The surface this binder covers on RNA polymerase subunit sigma is mostly helical, a patch of nonpolar side chains and tyrosines with charged residues around it. The binder is a 63-residue minibinder with two helices. Every structure and outcome described here is computed, and none is measured.

Target sequence: MEEKVEELIDIYKQQIYSLCYKLAKTKEDAEDIFQETWIKVFSSRHQLSCVENYKKWITTICVRAFYDFYRKKKRWKDRVLDLFYKEDGGEIDFADEVNISEEFIQKVEAEMIREVIQLLNEKYKTVLVLYYYEQYSYKEMSEILNIPIGTVKYRLNYAKKQMREHLEGFVYDGR

Starting binder: SLEELKELKAMVKEEAKEAQEEAEENGIDPEELQKILDGYTAPILVLDILIDALEEEEEAAKQ

At the start, the binder's second helix makes the contacts. Its Ala42, Val46 and Leu50 meet a nonpolar stretch of the target between Ile100 and Ile113, while its Thr41, Ile44, Leu45 and Asp48 gather around target Tyr132. Binder Asp38, Asp52 and Glu56 form salt bridges with target Lys22, Lys160 and Lys161, respectively. Each step mutates the best design so far, called the parent, and is judged against it.

Step 1. What does P43K, in the binder's second helix, do to binding?

Prediction: It is expected to help greatly, and the mutant becomes the parent. Pro43 has no lasting contact, whereas Lys43 lies against target Ile105, Gln106 and Val108 and hydrogen-bonds to the Val108 backbone. Binder Leu8 and Leu47 also reach target Ile105. The gain probably reflects both the longer reach of lysine and the removal of a proline, which interrupts a helix's backbone hydrogen bonds.

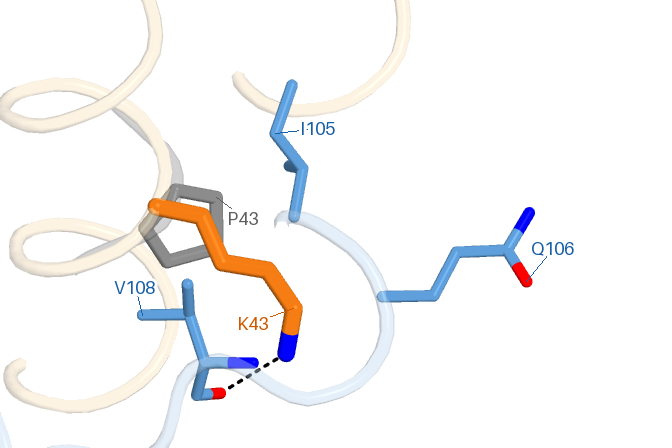
P43K, with the old side chain in gray, the new one in orange, and target Ile105, Gln106 and Val108 in blue. In every panel, a dashed line is a polar contact in that particular model; the description keeps to bonds found in a majority of the models.

Step 2. How does the binder fare with M11A, E24R and K43D together?

Prediction: These mutations are expected to hurt badly, so the parent stays. Binder positions 11 and 24 make no stable contact before or after. Asp43 gives up the lysine's contacts and, in a shifted pose, meets target Arg71 and Trp76, while binder Asp38 loses its salt bridge to target Lys22. A short acid seems a poor substitute for lysine beside backbone carbonyls, though this step does not isolate it.

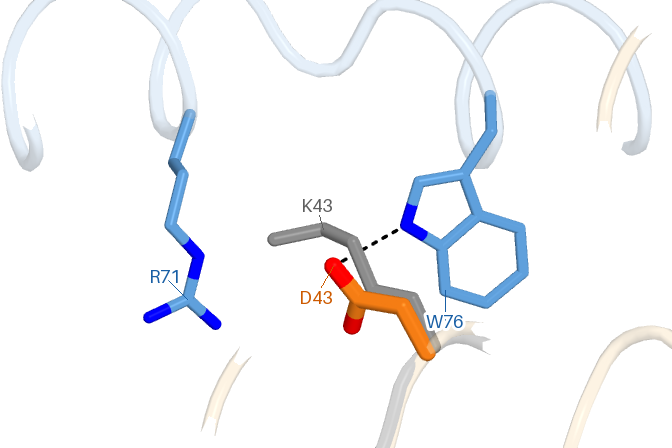
K43D with target Arg71 and Trp76, the old binder laid onto the new pose.

Step 3. What follows from L50I, which moves a branch closer to the binder's backbone?

Prediction: Little change is expected, and Leu50 is kept. Leucine touches target Ile100 and Ile105, while isoleucine reaches only Ile100. The lost contact appears dispensable, perhaps because other binder residues also cover Ile105.

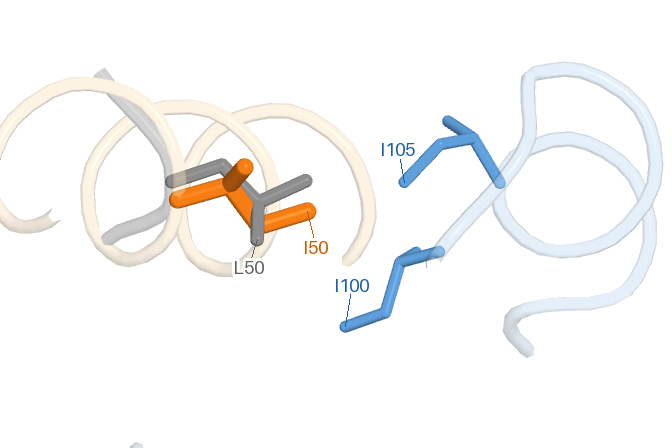
L50I beside target Ile100 and Ile105.

Step 4. What if K43R exchanges one positive side chain for another?

Prediction: Binding is expected to stay about the same, and the parent keeps Lys43. Arginine still rests on target Val108, but lacks the backbone hydrogen bond and the contacts with Ile105 and Gln106. This suggests that a long, positive, helix-friendly residue matters more here than those particular contacts.

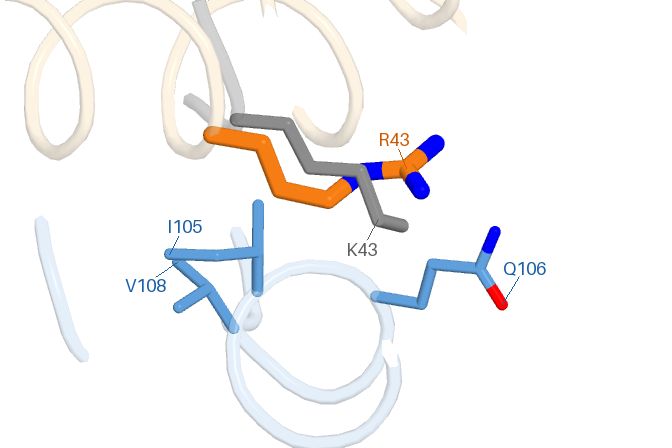
K43R beside target Ile105, Gln106 and Val108.

Step 5. How does the interface respond to the larger side chain of A42L?

Prediction: The mutation is expected to hurt severely and is dropped. Ala42 sits against target Ile113, and leucine adds target Ala110 and Arg114. However, binder Lys43 and Val46 both lose target Val108, and binder Leu8 loses target Ile105. The likely cause is crowding, with the extra bulk holding neighboring residues away from the target.

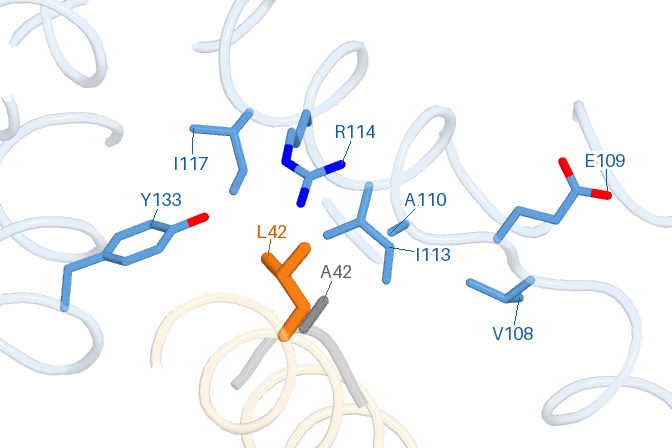
A42L among target residues including Val108, Ala110, Ile113 and Arg114.

Step 6. What comes of placing an aromatic ring in the second helix with I49Y?

Prediction: This is expected to hurt, so Ile49 remains. Isoleucine nestles among target Lys160, Met163 and Arg164, whose side chains all offer nonpolar surface. Tyrosine loses Met163, reaches target Ile100 and Phe104, and hydrogen-bonds to the backbone of Lys160 and Arg164. The pose shifts, bringing the binder's first helix to target Tyr131 and Gln135 but breaking the salt bridge to target Lys22. The ring apparently fits only by displacing the binder.

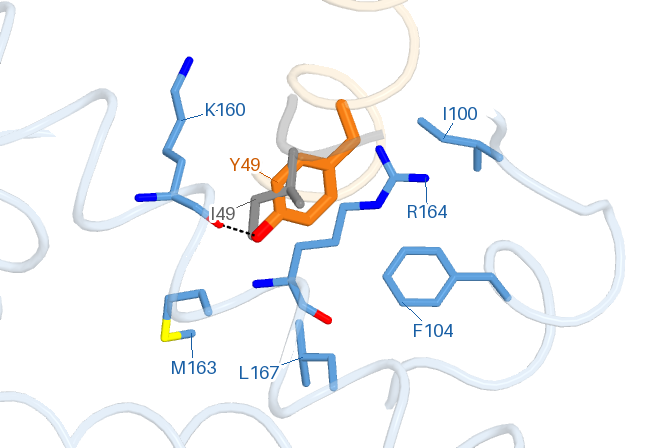
I49Y with target Ile100, Phe104, Lys160, Met163, Arg164 and Leu167.

Step 7. What is the combined effect of L45W, D48W and L50V?

Prediction: Together they are expected to hurt greatly, and none is kept. In the parent, Leu45 and Asp48 touch target Tyr132, Asp48 also hydrogen-bonds to it, and Leu50 meets target Ile100 and Ile105. The mutant cannot be placed reliably on the target, so its contacts are unknown. Two tryptophans may overcrowd Tyr132, but no single mutation can be blamed.

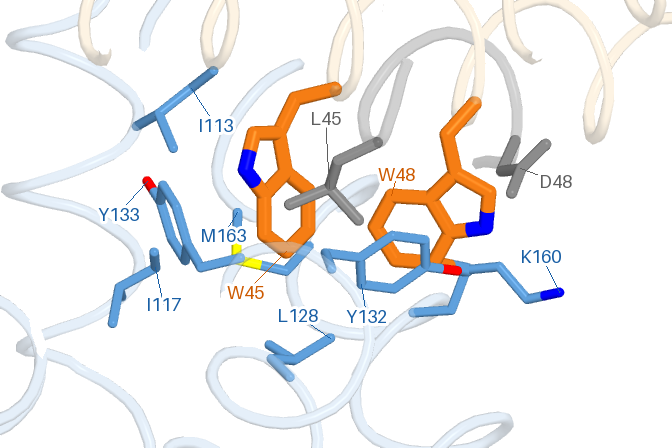
L45W and D48W with target residues including Leu128, Tyr132, Tyr133 and Lys160.

Step 8. What happens when G39Q, T41N and A42S add polar groups along the second helix?

Prediction: The trio is expected to help, and all three join Lys43 in the new parent. Gly39 only grazes target Ala110, whereas Gln39 hydrogen-bonds to the backbone of target Val108 and Ala110 and leans on Glu109. Asn41 keeps the threonine's contacts with target Tyr132 and Tyr133 and adds a hydrogen bond to Gln135. Ser42 retains target Ile113, gains Ala110 and hydrogen-bonds to Tyr133. These side chains plausibly satisfy polar groups on the target without crowding it, although their contributions cannot be separated.

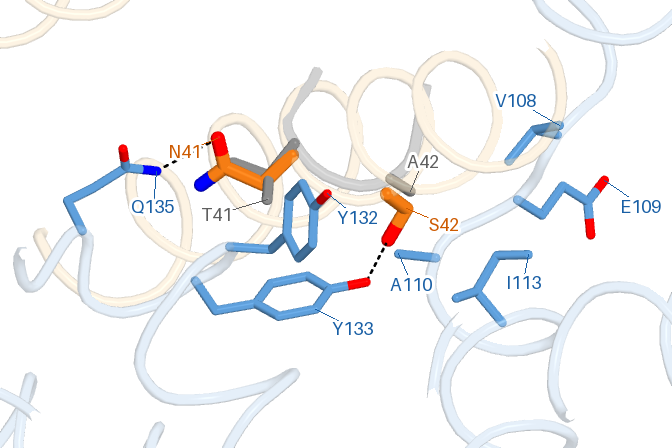
A42S and T41N with target residues including Ala110, Ile113, Tyr132, Tyr133 and Gln135.

Step 9. Where does K35R, earlier in the same helix, leave the design?

Prediction: It is expected neither to help nor to hurt, and the parent stands. Neither side chain engages the target steadily, and the charge is conserved.

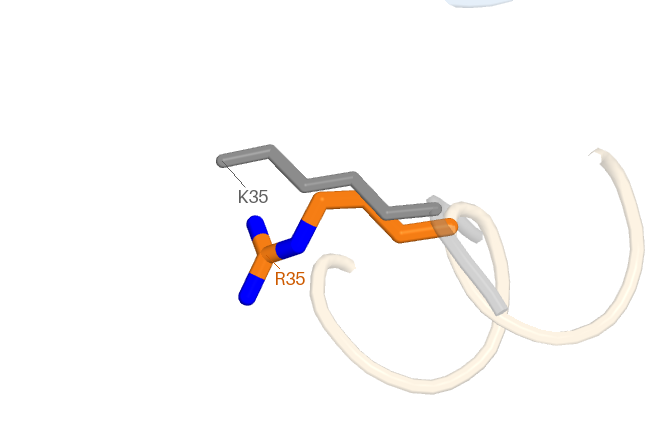
K35R, with no target residue near enough to draw.

Step 10. What does M11R do in the binder's first helix?

Prediction: No real difference is expected, so Met11 stays. Methionine and arginine both lack a lasting target contact, which may be why the added charge is tolerated.

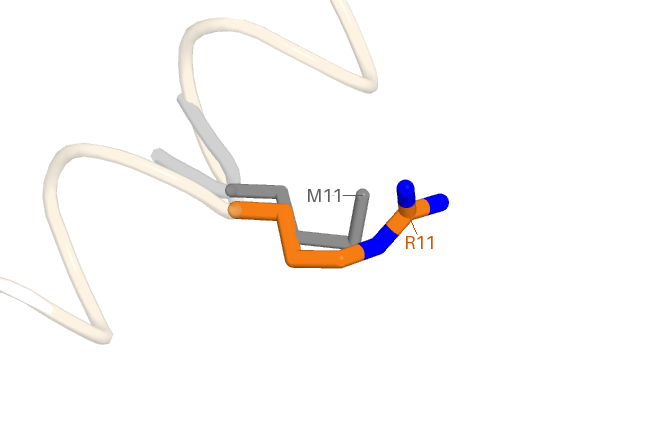
M11R, with no target residue in drawing range.

Step 11. How does lengthening a first-helix side chain with A16K affect binding?

Prediction: The expected effect is negligible, and the mutation is set aside. Alanine has no regular partner on the target, and lysine only brushes target Gln135, apparently too lightly to matter.

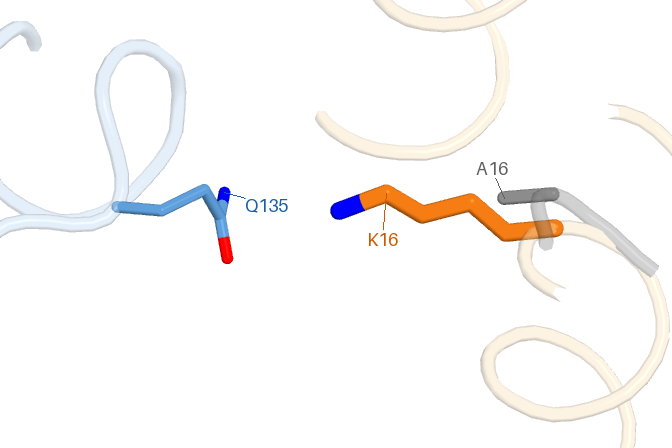
A16K near target Gln135.

Step 12. What results from combining K43Q, I44L and D48K?

Prediction: This set is expected to hurt a great deal, and the parent is retained. Gln43 hydrogen-bonds to the backbone of target Ile105 and Gln106 but lacks the lysine's contact with Val108. Leu44 loses the isoleucine's contact with target Tyr132, and Lys48 touches that ring without the aspartate's hydrogen bond. The binder shifts, and its salt bridge to target Lys22 breaks. A positive charge near target Lys160 may also be unfavorable, but any of the three mutations could contribute.

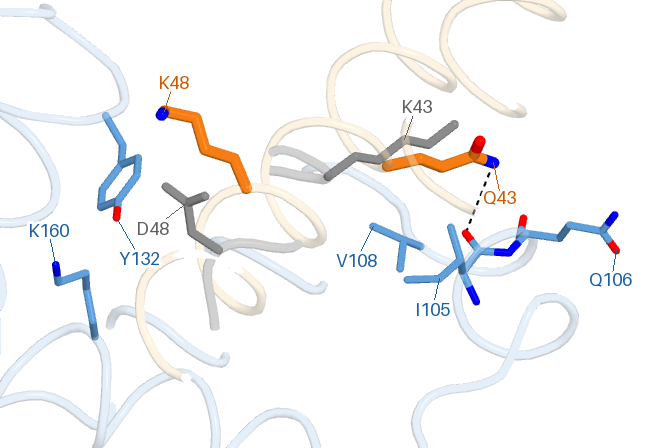
K43Q and D48K with target Ile105, Gln106, Val108, Tyr132 and Lys160.

Step 13. What about L2A, near the binder's amino terminus?

Prediction: Expected binding is essentially unchanged, and Leu2 is kept. Neither residue makes a stable contact, so shortening the side chain seems to cost the interface nothing.

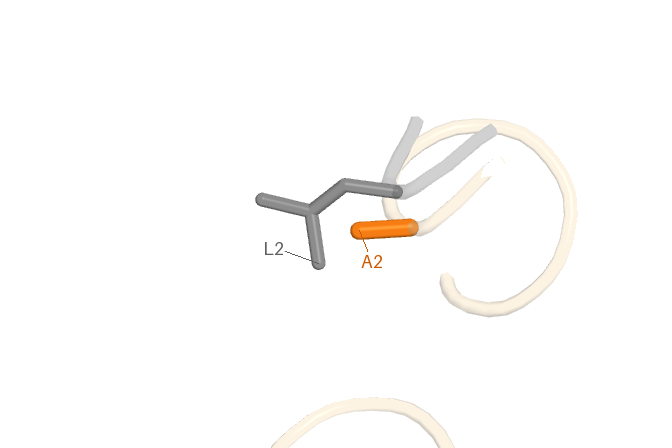
L2A, with no target residue close enough to show.

Step 14. What is the effect of removing a negative charge with E15Q?

Prediction: The mutation is expected to be neutral and is not carried forward. Binder position 15 has no persistent target partner as either an acid or an amide.

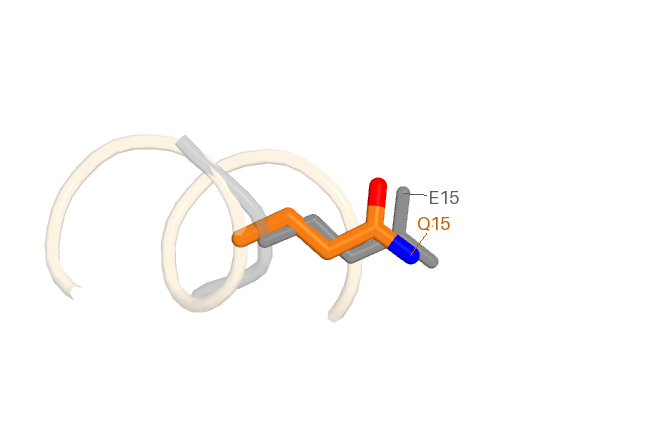
E15Q, with no target residue near enough to appear.

Step 15. How do L8R, Q34W and Q39V perform as a group?

Prediction: They are expected to hurt, so the parent stays. Arg8 adds a salt bridge to target Glu102, which Leu8 only touches. Trp34 extends the glutamine's contact with target Ser18 to Tyr17 and Tyr21. Val39, however, cannot make the glutamine's hydrogen bonds and merely skims target Val108 and Ala110. Binder Ser42 also loses target Ala110, and binder Val46 loses target Ile105. The loss at the target loop may outweigh the gains, though Q39V is not tested alone.

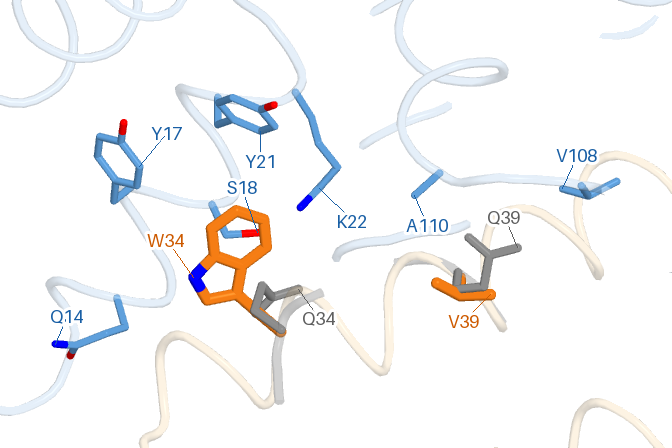
Q34W and Q39V with target residues including Tyr17, Ser18, Tyr21, Val108 and Ala110.

Step 16. What happens when E14Q, E15Q and E21A remove three acids from the first helix?

Prediction: The mutant is expected to bind about as well as the parent, which is kept. None of these positions holds a target contact before or after, so their charge seems unimportant to the interface.

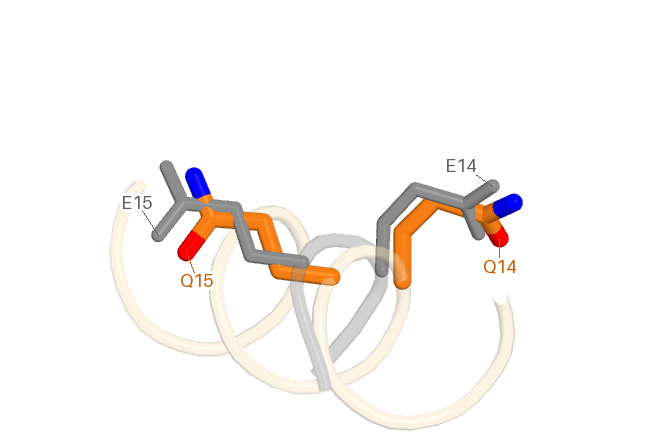
E14Q and E15Q, with no target residue within drawing distance.

Step 17. How does the design respond to M11R, Y40A and E59A, spread over both helices?

Prediction: No appreciable change is expected, and the parent stands. All three sites lack steady contacts in either form. Even binder Tyr40, between two interface residues, can lose its ring, presumably because the turn of the helix points it away from the target.

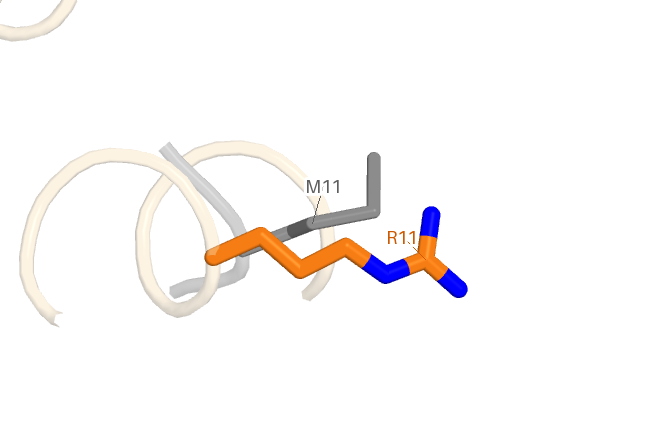
M11R, with no target residue close enough to include.

The best design is the one from step 8, carrying G39Q, T41N, A42S and P43K. It is predicted to bind far better than the starting design, and its interface is modelled with confidence.

Final binder: SLEELKELKAMVKEEAKEAQEEAEENGIDPEELQKILDQYNSKILVLDILIDALEEEEEAAKQ

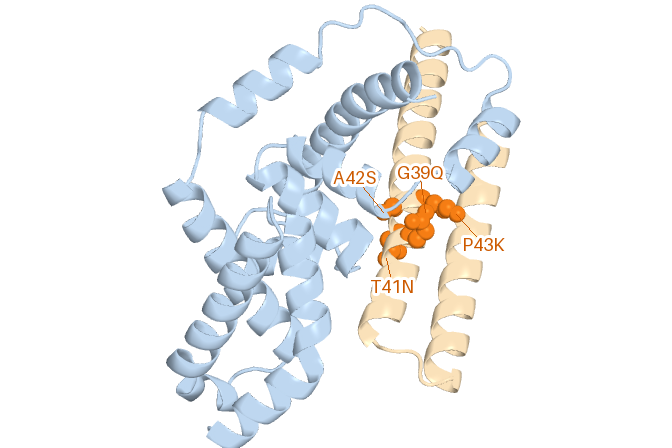
The whole final complex, with the target in pale blue, the binder in pale orange and the side chains that differ from the start as orange spheres.

The predictions favor a binder that carries the interface on its second helix. At binder position 43 they favor lysine or arginine over proline, reaching toward target Val108. Position 42 does best small, as alanine or serine against target Ile113. Binder Gln39, Asn41 and Ser42 are favored as a group, hydrogen-bonding to the target backbone at Val108 and Ala110 and to target Gln135 and Tyr133.

Around these, the best model keeps medium-sized nonpolar side chains: binder Ile44 and Leu45 on target Tyr132, binder Val46 and Leu47 on target Ile105, and binder Ile49 by target Met163. It also keeps binder Asp48 bonded to target Tyr132, and acids at binder positions 38, 52 and 56 paired with target lysines. The predictions argue against leucine at binder position 42, tyrosine at 49, and the combinations that put tryptophans at 45 and 48, remove the positive charge at 43 or take the amide from 39. New contacts offer little when they displace existing ones, and mutations confined to positions away from the target are expected to change little.